Engineer: The target is a bacterial molybdopterin synthase catalytic subunit: MVIVSKDPIDPATMFEKIEKSRGGSVLLHYAVVKQKVGSSVSEGIHFERVGDMEGELSAISSDMKRQWDIEDVLLVRRTGTLELGDIISLVAVSSPSSKDAFEACRHGLERLKGMKTITKAERFL

The starting minibinder is: DDLELLAEEEDGNITISVFRSPDGKFIIIKAYLDGDEESYEFEFVVAVGDASFDLDDLIDLAWDFMRKLQ

A model of the two together, with the target as the first chain:
């Protein structure tokens, strides 16, 4: 499942969405907005859609399921104006293999950071 | 807090904590990386009764994952 959200991401509800009925391991990873030391510019971040984000996220999800022994993948990417402490992205993976869960999650996170269908702009404060 | 803390390890700006659920059915590994622009958190949940695992191996996987984020 892939989600592009204009609203704040809630990790608790995302854990419930991932299929994990076969047992094994569930890994959730999220990146959080943090204020840079000595900079007010990083207090507001804006992410704007510039293409088919759902298509790009779906391709990432398919690659993860193809390369590793994965039961389910959930990718969530936040758009709009983010405040300090807001979640930028979330990668959730369920797998019977703990090693595969960690490797797939790392791959998904790197791909989300490199997305081409979304652009970062600093919020004017 | 319902979780039983089993272990906690810290190195630099990475903290890894290991918990057992109140019903004893799950091991939860939580990790935190205090980065420059973003912090990274993860939660790894494994069912104790469903699979044989070595906790030290899982902790090593968590360390490897977090160190590669830097």
């Amino acid at each position: 499942m892939v989600i592009v959200s204009k609203d704040p991401i809630d990790p608790a509800t995302m854990f419930e969405k991932i299929e994990k009925s076969r047992g094994g391991s569930v890994l959730l990873h999220y990146a959080v907005v943090k204020q840079k030391v000595g900079s007010s510019v990083s207090e507001g971040i804006h992410f704007e859609r510039v293409g088919d984000m759902e298509g790009e996220l779906s391709a990432i999800s398919s690659d993860m399921k193809r390369q590793w022994d994965i039961e389910d993948v959930l990718l969530v990417r936040r758009t709009g104006t983010l405040e300090l402490g807001d979640i930028i992205s979330l990668v959730a993976v369920s797998s019977p293999s703990s090693k595969d869960a960690f490797e797939a999650c790392r791959h998904g996170l790197e791909r989300l950071k490199g997305m081409k269908t979304i652009t970062k702009a600093e919020r004017f404060l | 807090d319902d979780l039983e803390l089993l272990a906690e390890e810290e190195d630099g700006n990475i903290t890894i904590s290991v918990f057992r659920s109140p019903d004893g059915k799950f091991i939860i590994i939580k990790a935190y990386l205090d980065g420059d622009e973003e912090s990274y958190e993860f939660e790894f949940v494994v069912a104790v009764g469903d699979a044989s695992f070595d906790l030290d191996d899982l902790i090593d996987l968590a360390w490897d994952f977090m160190r590669k984020l830097q």

Analyst: All structures and binding changes here come from computational modelling, not measurement.

Engineer: Binder Ala47, on strand 4, grazes target Gly24. Should A47P be considered a gain-of-binding mutant?

Analyst: Yes, the predicted gain is large, and it becomes the baseline. Proline rests against target Gly24 and Ser25, and its ring may also stiffen the strand.

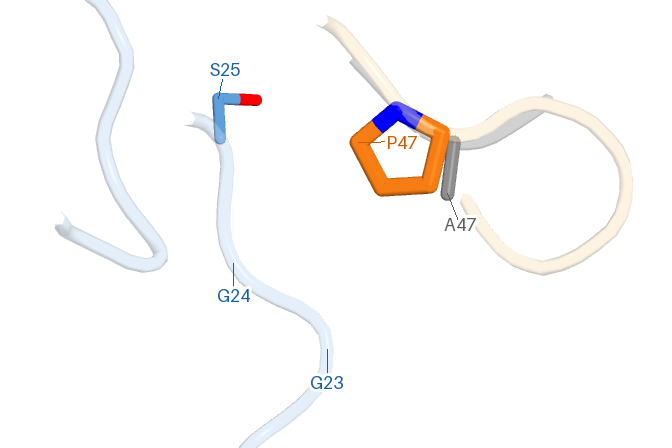
A47P beside target Gly23, Gly24 and Ser25, with the old side chain gray, the new orange and target residues blue. Each close-up shows one of several predicted models, with close polar atoms joined by dashes; a bond that most other predictions lack is treated as absent in the text.

Engineer: Binder loop residue Ser52 has no lasting target contact. How does S52D fare against the baseline?

Analyst: About equally in the model, so it is not kept. The aspartate also lacks a steady partner.

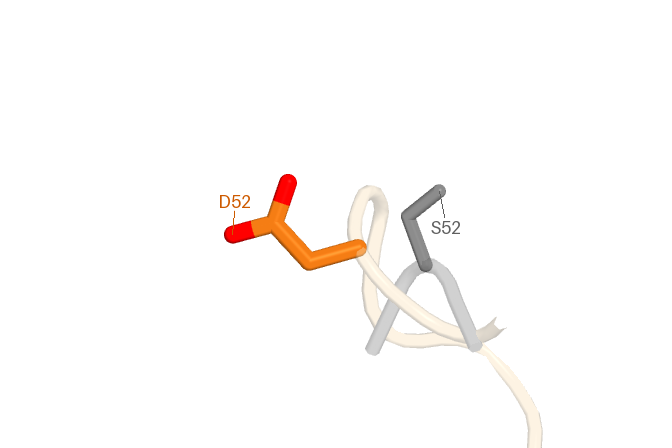
S52D, with no target residue close enough to draw.

Engineer: On strand 4, binder Phe44 touches target Ser25, Val26, Leu27, Ser98 and Phe102, while Ala62 on the binder's helix brushes that Phe102. Is binding better after F44A+A62G?

Analyst: No, it is predicted to be far worse. Ala44 reaches only target Leu27 and Phe102, and Gly62 loses touch. A cavity, a looser helix or both could be responsible.

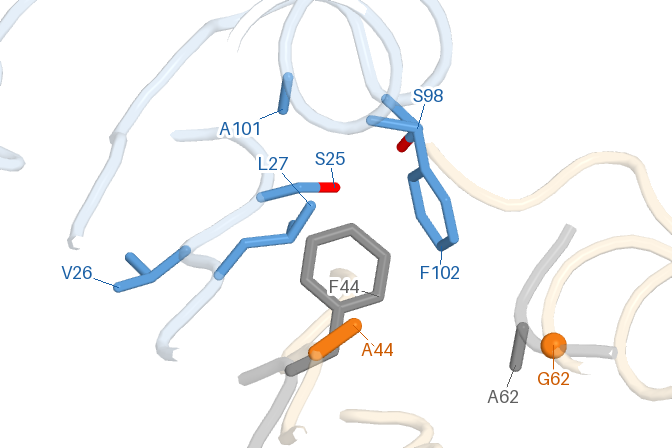
F44A+A62G with target Ser25, Leu27, Ser98 and Phe102.

Engineer: Binder Phe42, on strand 4, lies against target Leu27, His29 and Phe102. Does F42A gain binding?

Analyst: No, it loses predicted binding. Alanine keeps only the His29 contact, probably leaving the two hydrophobic residues less covered.

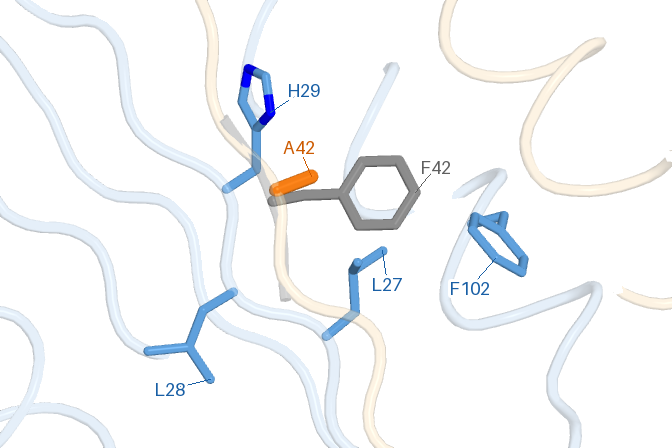
F42A with target Leu27, His29 and Phe102.

Engineer: Binder loop residue Glu37 has a backbone hydrogen bond to target Lys34 and a salt bridge to target Lys120. How does E37L+F44W fare?

Analyst: Far worse, by prediction. Leu37 trades the bridge for contact with target Lys36. Trp44 hydrogen-bonds to target Ser25, but binder Leu61 leaves target Ser98. Crowding or the lost charge could explain it.

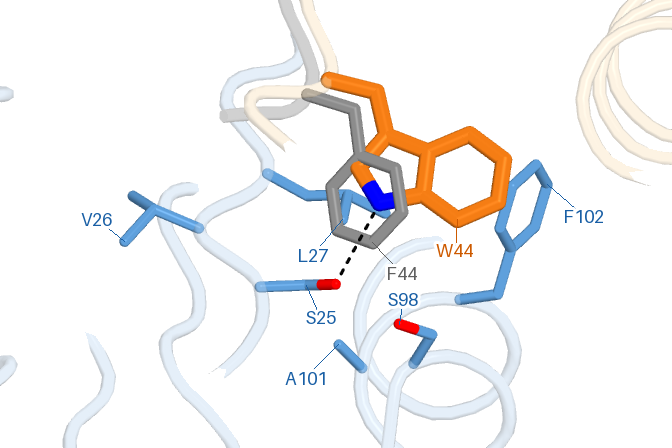
F44W with target Ser25, Leu27, Ser98 and Phe102.

Engineer: Binder Val45, on strand 4, touches target Phe15. From the binder's helix, Leu61 meets target Ser98 and Phe102, and Phe65 meets target His29, Phe102, Cys105, Arg106 and Leu109. Is binding better after E37S+V45L+L61F+F65Y?

Analyst: No, the prediction is much worse. Leu45 keeps its contacts, Ser37 loses the salt bridge, and Phe61 loses target Ser98. Tyr65 hydrogen-bonds to target His29 but gives up Cys105 and Leu109. The larger groups may fit poorly, though no single mutation can be blamed.

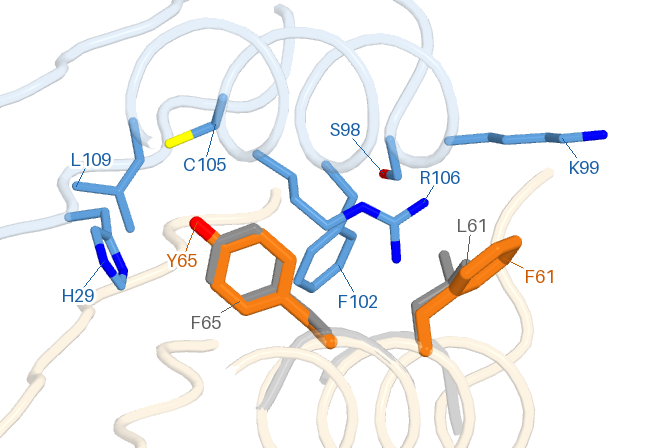
L61F+F65Y with target His29, Ser98, Phe102 and Arg106.

Engineer: Neither Asp50 nor Ser52 in the binder's loop holds a target contact. Is D50S+S52D a gain-of-binding mutant?

Analyst: Yes, it gains in the model and becomes the baseline. Contacts do not explain this, as neither new residue makes a steady one. S52D alone is neutral, which points to D50S or the combination.

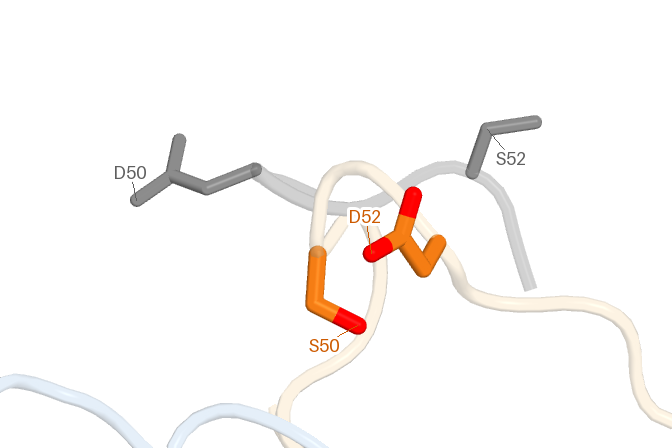
D50S+S52D, with the old binder overlaid on the new pose and no target residue near enough to draw.

Engineer: Binder Asp34, on strand 3, forms a salt bridge with target Lys34. Binder Tyr40, on strand 4, covers target His29 and Ala31. How does D34F+Y40F compare?

Analyst: It is predicted to fare worse. Phe40 keeps both contacts, while Phe34 only skims the lysine. The missing salt bridge is a plausible cause, but the lost hydroxyl may also matter.

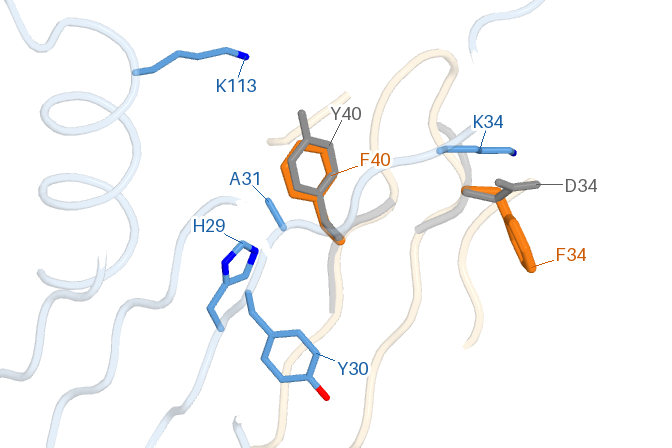
D34F+Y40F with target His29, Ala31 and Lys34.

Engineer: On strand 4, binder Glu41 lies against target Tyr30, with backbone pairing and an additional hydrogen bond. Is binding better after E41R, or not?

Analyst: Not better. Modelled binding is worse. Arginine preserves the pairing and packing but lacks the additional bond, which may account for the drop.

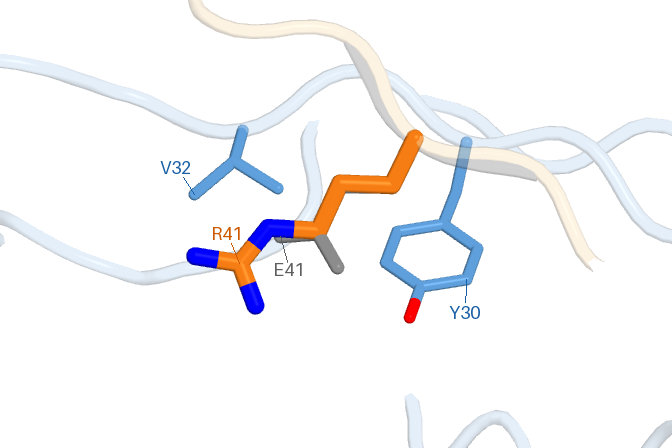
E41R with target Tyr30 and Val32.

Engineer: Asp64 on the binder's helix just reaches target Arg106. Does D64I count as a gain?

Analyst: No, as a predicted loss. Isoleucine finds no steady contact. It probably exposes a greasy group while removing a helpful negative charge near the arginine.

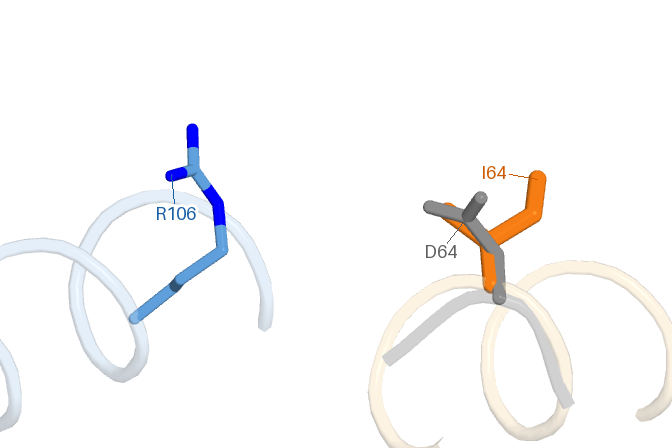
D64I with target Arg106.

Engineer: Returning to binder Tyr40, over target His29 and Ala31, how does Y40I fare?

Analyst: Far worse in the model. Isoleucine touches both, but binder Glu41 loses its additional hydrogen bond to target Tyr30. Branching near the backbone may disturb the local fit, though the contacts hardly explain so large a loss.

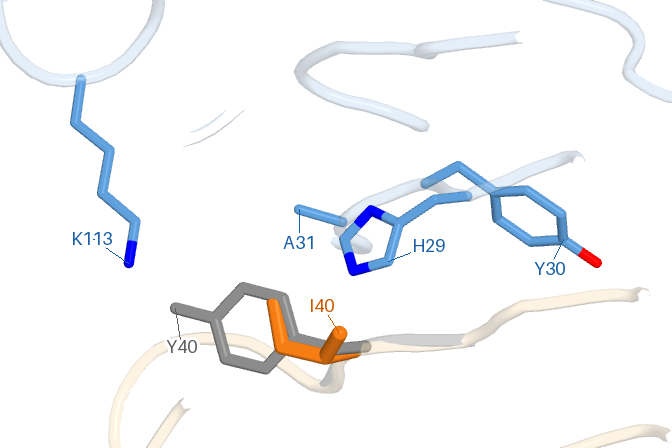
Y40I with target His29, Tyr30 and Ala31.

Engineer: D34E+Y40R+E41D+F44I changes the binder residues facing target Lys34, His29, Tyr30 and Leu27, respectively. Is binding better?

Analyst: No, it is computed to be worse. Glu34 keeps the salt bridge and Arg40 the packing, but Asp41 lacks the additional hydrogen bond and Ile44 loses target Val26 and Ser98. Binder Gly35, Phe42 and Val45 also shed contacts, suggesting a widespread loosening.

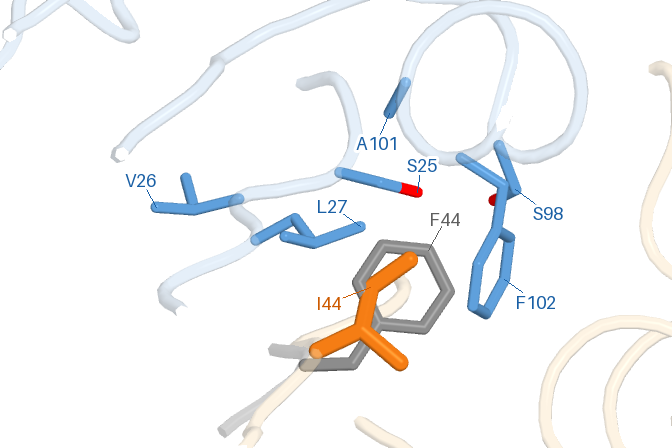
F44I with target Ser25, Leu27, Ser98 and Phe102.

Engineer: Binder Phe44 still spans target Ser25 through Leu27, Ser98 and Phe102. Should F44L be considered a gain?

Analyst: Yes, predicted binding improves, and it joins the baseline. Leucine touches only target Leu27 and Phe102, but binder Asp52 now meets target Ser97 and Ser98. A somewhat smaller hydrophobic group may let that loop settle closer.

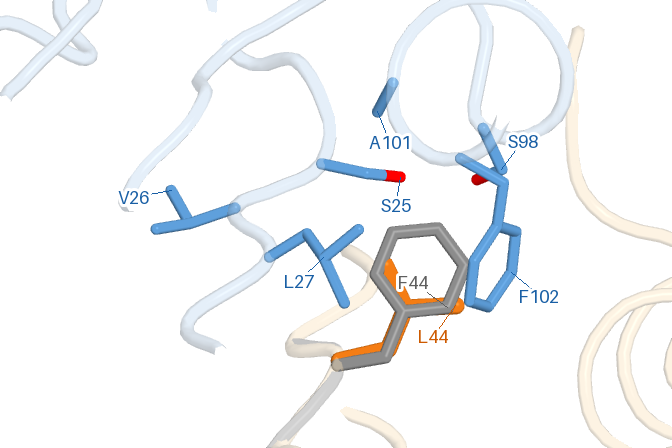
F44L with target Ser25, Leu27, Ser98 and Phe102.

Engineer: Binder Val46, on strand 4, lightly touches target Ser25 and Ser98. How does V46K fare?

Analyst: About equally, by prediction, so valine stays. Lysine hydrogen-bonds to both serines, while binder Asp52 loses its hold on target Ser97 and Ser98. The effects may cancel.

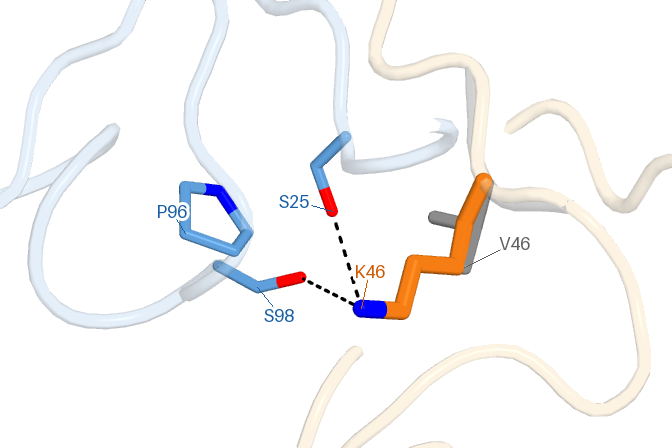
V46K with target Ser25, Pro96 and Ser98.

Engineer: Along strand 4, binder Ser39 and Glu41 pair with the backbone of target Val32 and Tyr30. Is binding better after S39I+E41R?

Analyst: It is essentially unchanged in the model, and the baseline stands. Both pairings persist, and Ile39 adds contact with target Lys34. That may offset Arg41, or glutamate may matter less now, since its additional hydrogen bond is already absent.

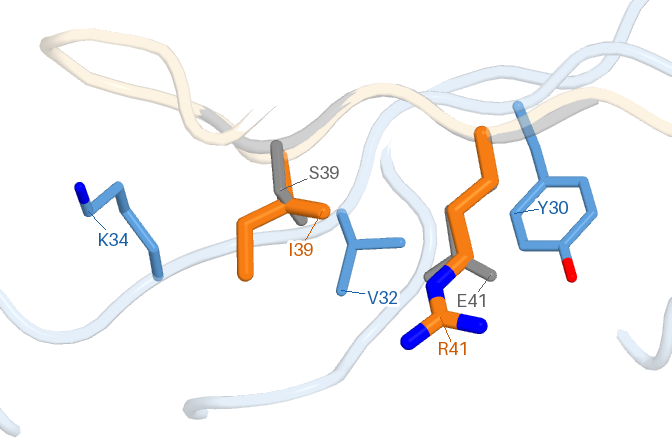
S39I+E41R with target Tyr30, Val32 and Lys34.

Engineer: Binder Glu41 still leans on target Tyr30. Does E41G gain binding?

Analyst: No, it is expected to lose binding. The backbone bond survives, but the packing disappears, and flexible glycine probably weakens the strand.

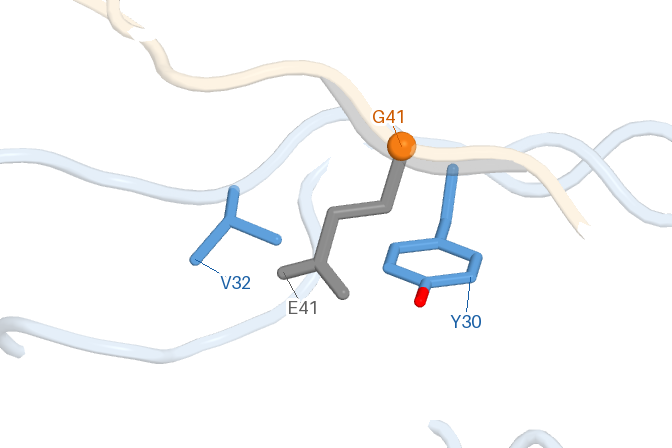
E41G with target Tyr30 and Val32.

Engineer: Binder Tyr40 and Phe65 both touch target His29. With the earlier pair added, how does S39I+Y40N+E41R+F65H fare?

Analyst: Better, by prediction, and all four carry forward. Asn40 and His65 each hydrogen-bond to target His29, while Ile39 lies against target Val32 and Lys34. Contacts with target Ala31, Ile88 and Leu109 are lost. Since S39I+E41R alone is neutral, polar partners for the target histidine are a plausible explanation, though neither is isolated.

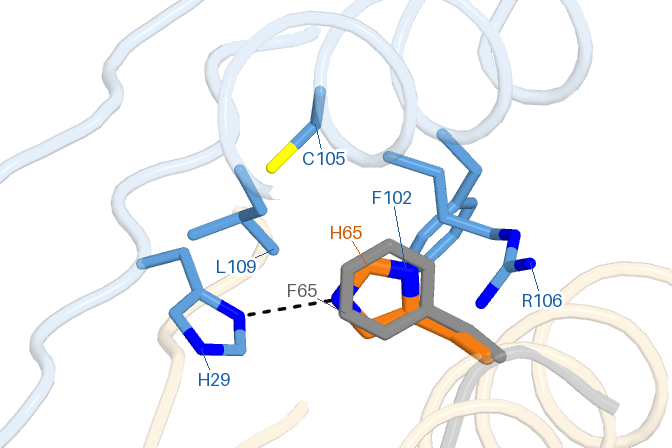
F65H with target His29, Phe102, Cys105 and Arg106.

Engineer: Binder Arg41 rests on target Tyr30, and binder Pro47 on target Gly24. Is binding better after R41W+P47N?

Analyst: No, it is predicted to be about the same, so neither is kept. Trp41 adds contact with target Pro11, and Asn47 makes a backbone bond to target Gly24. Binder Asp52 loses contacts at target Ser97 and Ser98, perhaps balancing these additions.

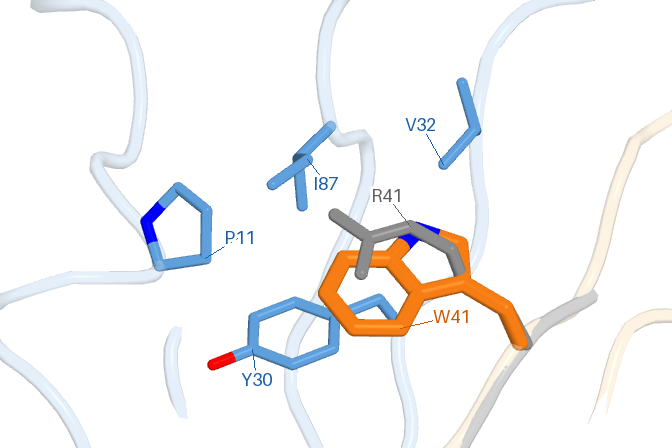
R41W with target Pro11, Tyr30, Val32 and Ile87.

Engineer: Binder loop residue Ser50 grazes target Gly23. Is S50E a gain-of-binding mutant?

Analyst: No, it loses modelled binding. Glu50 has no steady partner, and binder Asp52 loses target Ser97 and its bond to the Ser98 backbone. As with aspartate earlier, a negative charge here may unsettle the loop.

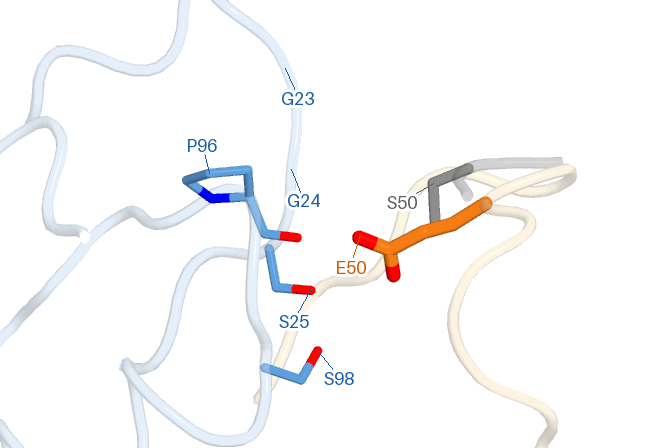
S50E with target Gly23, Pro96 and Ser98.

Engineer: Which design is best overall?

Analyst: The one carrying S39I+Y40N+E41R+F44L+A47P+D50S+S52D+F65H, predicted to bind far better than the start, with a confidently modelled interface: DDLELLAEEEDGNITISVFRSPDGKFIIIKAYLDGDEEINRFELVVPVGSADFDLDDLIDLAWDHMRKLQ

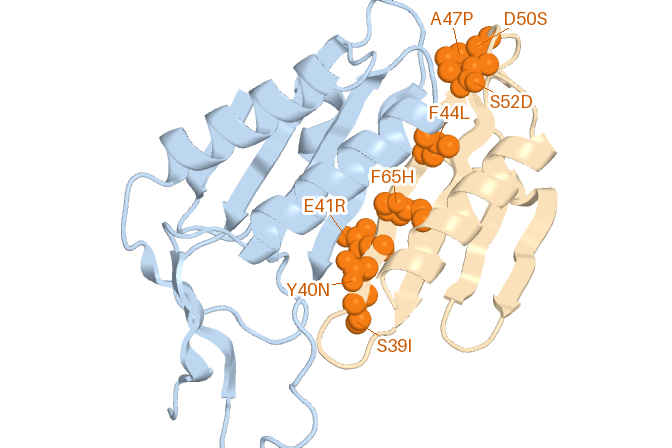
The final complex, with the target pale blue, the binder pale orange and changed side chains as orange spheres.

Engineer: What does this target want from a binder?

Analyst: The predictions favor a strand whose positions 39, 41, 43 and 45 pair with the backbone of target Val32, Tyr30, Leu28 and Val26, followed by proline at 47. Hydrophobic binder Phe42, Leu44 and Leu61 cover the patch around target Leu27 and Phe102, with leucine preferred to phenylalanine at 44.

Around that core they favor polar partners: binder Asp34 for target Lys34, binder Asp52 for target Ser98 and, as part of a combination, binder Asn40 and His65 for target His29.

In the binder, they disfavor alanine at 42, glycine at 41, isoleucine at 40 or 64, and acidic residues at 50. Very small or very large side chains at 44 also look unfavorable, though that evidence comes only from combined mutations.